# Reshaping a minibinder for an Acb2/Tad1 hairpin domain

This site on the Acb2/Tad1 hairpin domain-containing protein posed a problem of mixed chemistry. Its strands and loops placed hydrophobic side chains among acidic and polar groups, so a binder had to cover greasy surface while accommodating atoms that would otherwise bond with water.

Target sequence: MKLKNEFTVIEEGAQYEVPNYEVVDGVGIEQVFSGQLVSFVRGSKLGDEEVERRVGTLHEHLLAVMIHDLKFKNTLAPSRETALAITKLEEALHWLWQRQVDRLARGVEGTHKK

Starting design, a helical minibinder of 66 residues: SLQERFNKAQGAKTPEEALSAFNDVLDALEGMGDLSRDDQVLLENTETMIPVEEKKRAELLAAAAQ

Modelled complex:
């Protein structure tokens, strides 16, 4: 479904725009014109290329926010699908945390090493 | 606050509302003297959003002309 889960790449590896929505009585959720800027932190290198530094958040923080908000909403309107999604997001967060621990241990933090 | 105005602009329902709101934040920031680090980040984010919203508006106008 084309509109579902869509986002715009503003700057690859750094900035994206995700759609924003409002609740409209009798209709449901409708997309508004503007969207939500999502910025990820970036140093001065992207691979071999010199790039502008960017202030931004981490993937781990966005996962933590999603997990927190889904847990809250699941207490209000319980759903098996929501509970499963939370579990999978927690597993994903664990692996990103593990990757960060391994990168710090090897001194390659801030690089995109495989 | 200017951050609150930026956040509200991200919920704008029309291109005119969005561009007006982001440009108002930009004008306020450009009228300030030395910017704090937080205000400098807000300035950069506002400058990012304006061309994004302008491109979206142009695409809507082009689609409507077809």
């Amino acid at each position: 479904m084309k509109l579902k889960n869509e986002f715009t790449v503003i700057e690859e590896g750094a900035q994206y725009e995700v759609p924003n929505y409002e609740v409209v009585d009798g209709v449901g959720i409708e997309q508004v014109f503007s969207g939500q800027l999502v910025s990820f932190v970036r140093g001065s290198k992207l691979g071999d290329e010199e790039v502008e530094r960017r202030v931004g958040t981490l993937h781990e923080h966005l996962l933590a926010v999603m997990i927190h908000d889904l847990k809250f909403k699941n207490t209000l309107a319980p759903s098996r699908e929501t509970a499963l999604a939370i579990t999978k997001l927690e597993e994903a967060l664990h692996w990103l945390w593990q990757r960060q621990v391994d990168r710090l241990a090897r001194g390659v933090e801030g690089t995109h090493k495989k | 606050s200017l951050q609150e105005r930026f956040n509200k602009a991200q919920g704008a329902k029309t291109p005119e509302e969005a561009l007006s709101a982001f440009n108002d934040v930009l004008d306020a920031l450009e009228g300030m003297g030395d910017l704090s680090r937080d205000d400098q980040v807000l300035l950069e984010n506002t400058e990012t959003m304006i061309p994004v919203e302008e491109k979206k508006r142009a695409e809507l106008l082009a689609a409507a002309a077809q």

All structures and binding outcomes here were computed, and none was measured in a lab. Each candidate made one or more swaps in the working design, the best binder up to that point.

## E53H

Binder Glu53, on helix 3, lay against target Phe33 and Ser34, hydrogen-bonded to the serine and sat near the like-charged Glu17. Given E53H, the model expected essentially unaltered binding, and the swap was set aside. Histidine kept the Phe33 and Ser34 contacts and hydrogen-bonded to Glu17, suggesting that relieving the repulsion was not enough by itself.

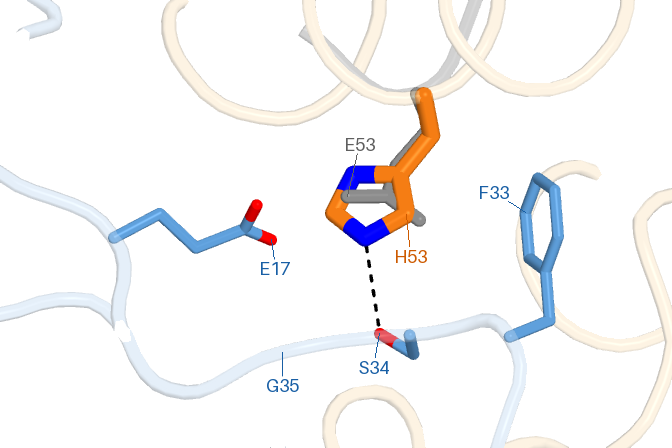
E53H is shown with the old side chain in gray, the new one in orange, and target Glu17, Phe33, Ser34 and Gly35 in blue. These views use one predicted model apiece and draw its polar contacts as dashes; some don't hold up in repeat predictions, and the text doesn't count them.

## A12Y+L60Y

Ala12, in a binder loop, paired its backbone with that of target Phe33 and Ser34, while binder Leu60 rested against Phe33. For predicted binding, A12Y+L60Y was harmful and was dropped. The model could not place this candidate reliably. Either tyrosine might have crowded the target loop, but their effects were not separated.

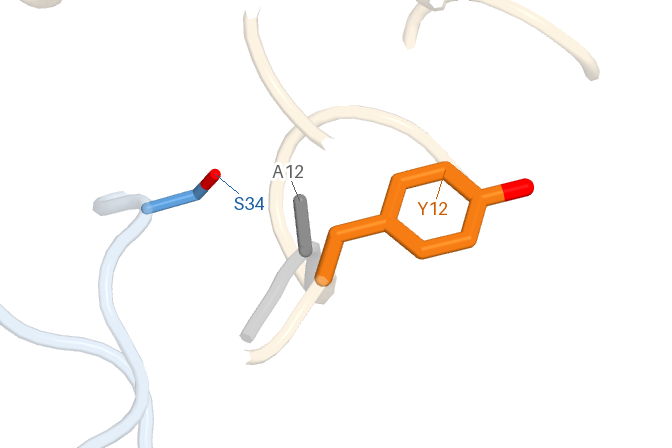
A12Y is shown beside target Ser34.

## K56W

Binder Lys56, on helix 3, formed a salt bridge with target Glu17, leaned on Phe33 and hydrogen-bonded to the Phe33 backbone. K56W gave a binder predicted to be about as tight as the working design, so lysine stayed. Tryptophan contacted target Thr8 and Phe33 and hydrogen-bonded to Glu17, perhaps making up for the lost salt bridge.

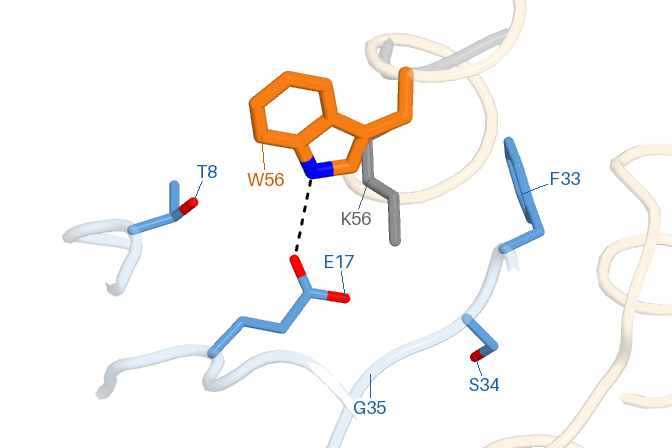
K56W is shown with target Thr8, Glu17, Phe33, Ser34 and Gly35.

## F6M+K56I

Binder Phe6, on helix 1, only grazed target Leu37, whereas binder Lys56 engaged target Glu17 and Phe33. With F6M+K56I, modelled binding deteriorated sharply, and the pair was rejected. No dependable complex emerged. Isoleucine cannot donate a side-chain hydrogen bond to Glu17 as lysine and tryptophan can, but losing Phe6 might also have disturbed the binder's own packing.

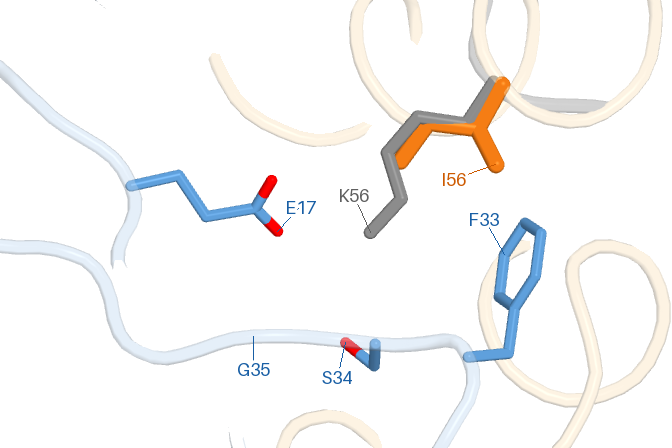
K56I is laid onto the earlier design's pose, with target Glu17, Phe33, Ser34 and Gly35.

## Q10H

Binder Gln10, on helix 1, lay across target Gly35 and Gln36. It hydrogen-bonded to Gln36 and the Leu37 backbone, and its own backbone bonded to target Asn20. Given Q10H, the model expected diminished binding, and glutamine stayed. The placement was uncertain, but a rigid ring probably could not reproduce the reach and bonding geometry of the amide.

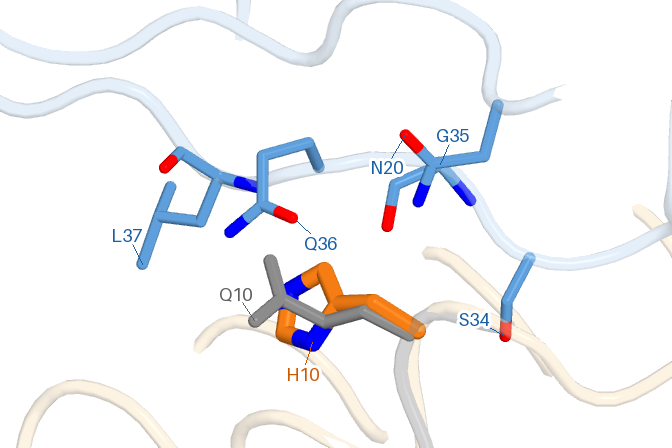
Q10H is shown with target Asn20 and Ser34 through Leu37.

## Q10L

Leucine next replaced the same binder glutamine, which lay along target Gly35 to Leu37. For computed binding, Q10L was harmful and was discarded. The model again settled on no reliable arrangement. Leucine is similar in size but has no polar side-chain atoms, which suggested that filling the space was insufficient.

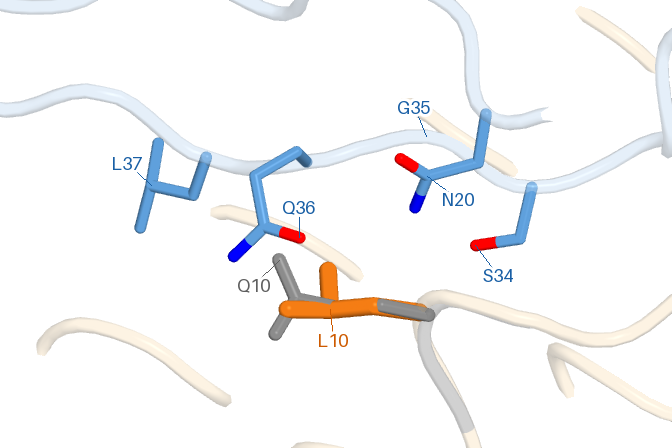
Q10L is laid onto the earlier design's pose, with target Asn20 and Ser34 through Leu37.

## R57K

Binder Arg57, on helix 3, made only glancing contact with target Phe33. The R57K candidate was predicted to bind about as tightly as the working design and was not adopted. Lysine was equally peripheral and kept the positive charge, which probably explained the indifference.

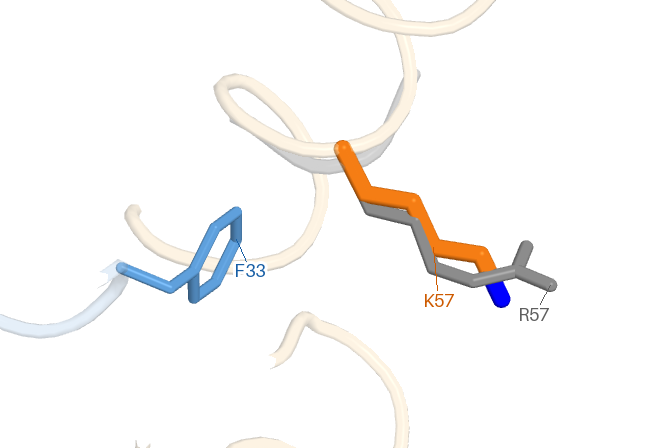
R57K is shown beside target Phe33.

## A9I

Binder Ala9, on helix 1, hydrogen-bonded through its backbone to target Ser34. With A9I, predicted binding fell far below that of the working design, so alanine remained. The modelled complex was too uncertain to read. A bulky, branched side chain may have prevented the helix from approaching the target closely.

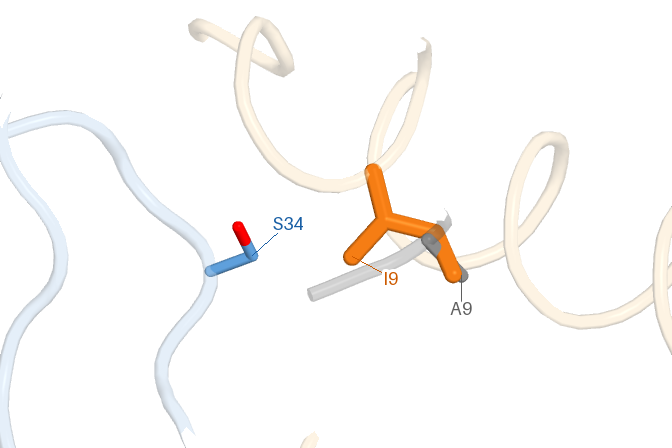
A9I is shown beside target Ser34.

## E53D

This swap shortened binder Glu53, which touched target Phe33 and Ser34 near Glu17, by one methylene. Given E53D, the model expected improved binding, and this became the working design.

Aspartate kept the Phe33 contact and the Ser34 hydrogen bond but no longer pressed against the serine, and binder Ala9 lost its bond to Ser34. The like charge remained near Glu17. A shorter side chain may have held its hydrogen bond with less strain, although the contacts did not clearly explain the gain.

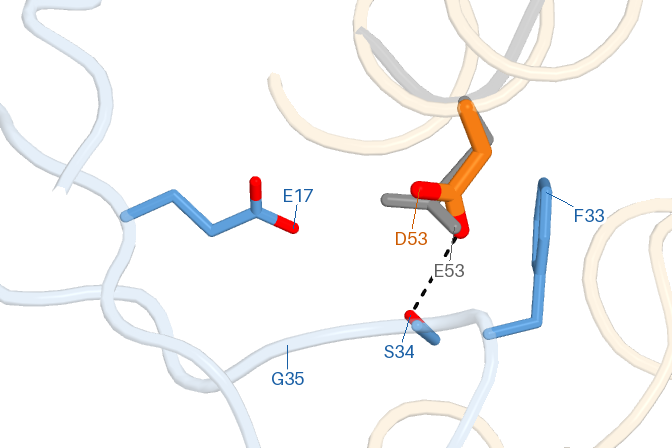
E53D is shown with target Glu17, Phe33, Ser34 and Gly35.

## T48V

Binder Thr48, on helix 3, sat against Ile10 in a target strand. For predicted binding, T48V was inconsequential, and threonine was retained. The similarly shaped valine made the same contact, so the hydroxyl apparently mattered little.

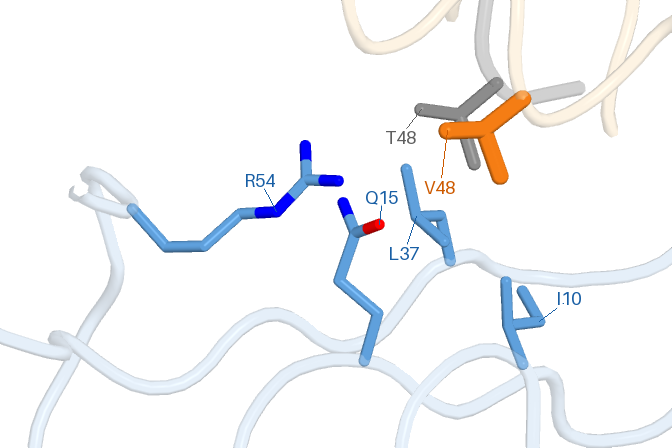
T48V is shown with target Ile10, Gln15, Leu37 and Arg54.

## D53I

Binder Asp53 touched target Phe33 and hydrogen-bonded to Ser34, close to Glu17. D53I produced a binder predicted to be looser than the working design, so aspartate stayed. Isoleucine contacted Phe33 and Ser34, and binder Ala9 regained its backbone bond, but the side-chain hydrogen bond to Ser34 was gone. That loss seemed to outweigh any benefit from removing the charge.

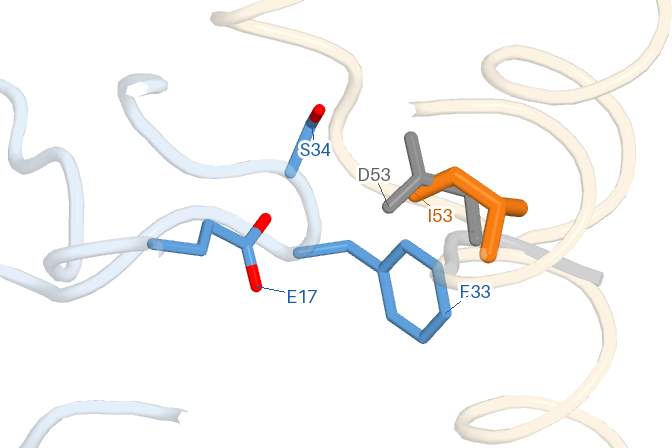
D53I is shown with target Glu17, Phe33 and Ser34.

## M49Y

Binder Met49, on helix 3, rested on target Leu37. With M49Y, modelled binding deteriorated severely, and the swap was rejected. The model offered no trustworthy placement. A broad, rigid ring plausibly did not fit where a flexible chain had.

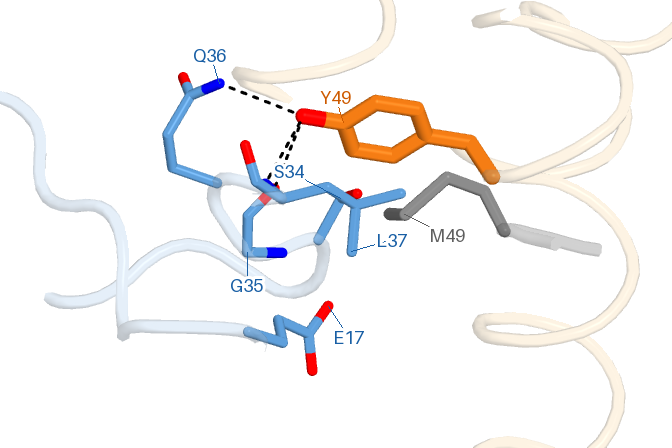
M49Y is shown with target Glu17 and Ser34 through Leu37.

## G11W

Binder Gly11, at the end of helix 1, lightly brushed target Asn20 and Val32. Given G11W, the model expected diminished binding, and glycine was kept.

Tryptophan only skimmed target Asn20, Ser34 and Gln36. The backbones of binder Gln10 and Ala12 gained bonds to Ser34, but Gln10 lost its packing against target Gly35, Ala12 its backbone pairing with Phe33, and Asp53 its bond to Ser34. The large residue apparently shifted its neighbors while contributing little itself.

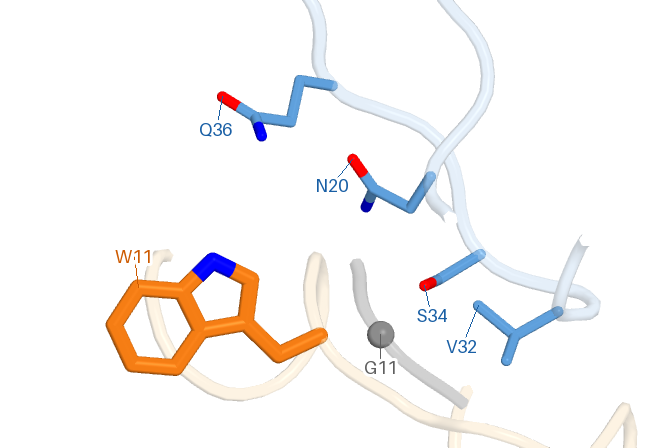
G11W is shown with target Asn20, Val32, Ser34 and Gln36.

## M49K

Lysine replaced binder Met49, whose contact was with target Leu37. For predicted binding, M49K was beneficial, and it joined E53D in the working design.

Lysine preserved the Leu37 contact, formed a salt bridge with target Glu17, and hydrogen-bonded to Ser34 and the Gly35 backbone. Binder Ala9 recovered its Ser34 bond and Gln10 paired backbones with Gly35, although binder Glu44 now lay near the like-charged target Glu52. Unlike tyrosine, lysine probably matched methionine's slender shape while bringing a positive charge to polar partners.

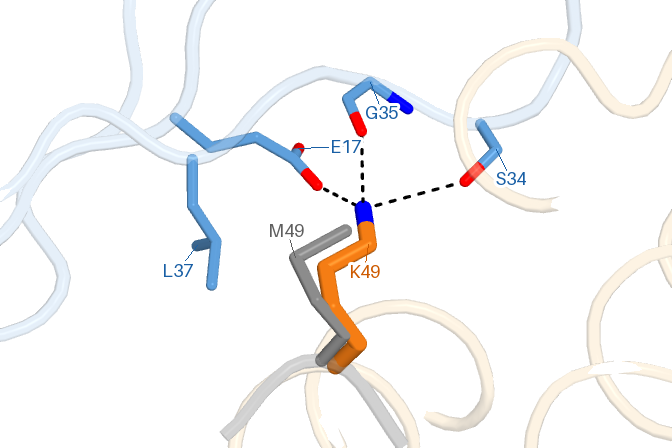
M49K is shown with target Glu17, Ser34, Gly35 and Leu37.

## P51A+R57Y

On binder helix 3, Pro51 had no lasting contact with the target, and Arg57 just reached target Phe33. P51A+R57Y gave a binder predicted to be tighter than the working design, and both swaps were carried forward.

Ala51 made no consistent contact either, Tyr57 only grazed Phe33, and binder Ala9 lost its bond to target Ser34, so the contacts did not explain the gain. Removing a proline may have regularized the helix, but neither swap was tested alone.

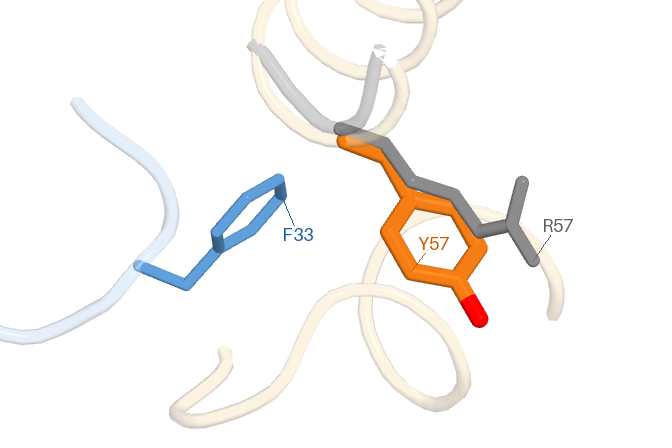
R57Y is shown beside target Phe33.

## Q10Y+R37Y

Binder Gln10 still lay over target Gly35 and Gln36 and bonded to Asn20 and the Leu37 backbone, while binder Arg37 brushed target Val55. With Q10Y+R37Y, computed binding dropped steeply, and neither swap was kept.

Tyr10 retained the other contacts but lost the Leu37 bond. Tyr37 remained marginal, and binder Val41 lost its contact with Val55. The missing hydrogen bond fitted the earlier results at position 10, though R37Y could have shared the blame.

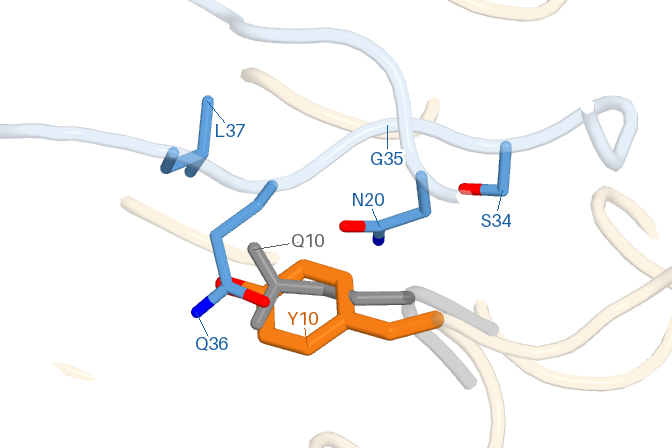
Q10Y is shown with target Asn20 and Ser34 through Leu37.

## M49K+P51A+E53D+R57Y

The best design overall combined these four swaps. It was predicted to bind far better than the starting design, and its interface was modelled with confidence.

Final sequence: SLQERFNKAQGAKTPEEALSAFNDVLDALEGMGDLSRDDQVLLENTETKIAVDEKKYAELLAAAAQ

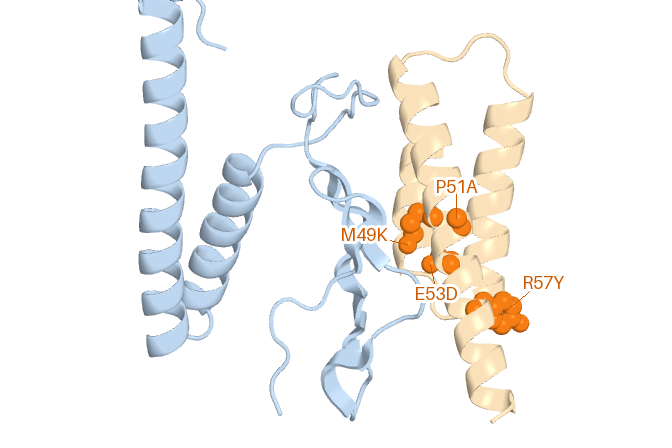
The final complex shows the target in pale blue, the binder in pale orange, and the side chains changed from the start as orange spheres.

## What the predictions favored

The predictions favored a binder that followed target Phe33 to Leu37 closely and satisfied its polar groups. On helix 1 and the following loop, that meant glutamine at binder position 10, small residues at 9 and 11, and an Ala12 backbone paired with the target's. On helix 3, it meant a slender cation at 49 to span target Leu37 and Glu17, and a short hydrogen-bond acceptor at 53 for Ser34. Position 56 accepted lysine or tryptophan, both of which reached target Glu17 and Phe33, and position 48 accepted threonine or valine. Binder Ala51 and Tyr57 were supported only as a pair.

Binder Pro15, Ala18 and Leu60 surrounded target Phe33, binder Val52 and Val41 covered target Ile10 and Val55, and binder Lys13 formed a salt bridge with target Glu22, although none was varied alone. The predictions argued against bulk at binder positions 9 and 11, replacing Gln10, an aromatic ring at 49, and a purely hydrophobic side chain at 53.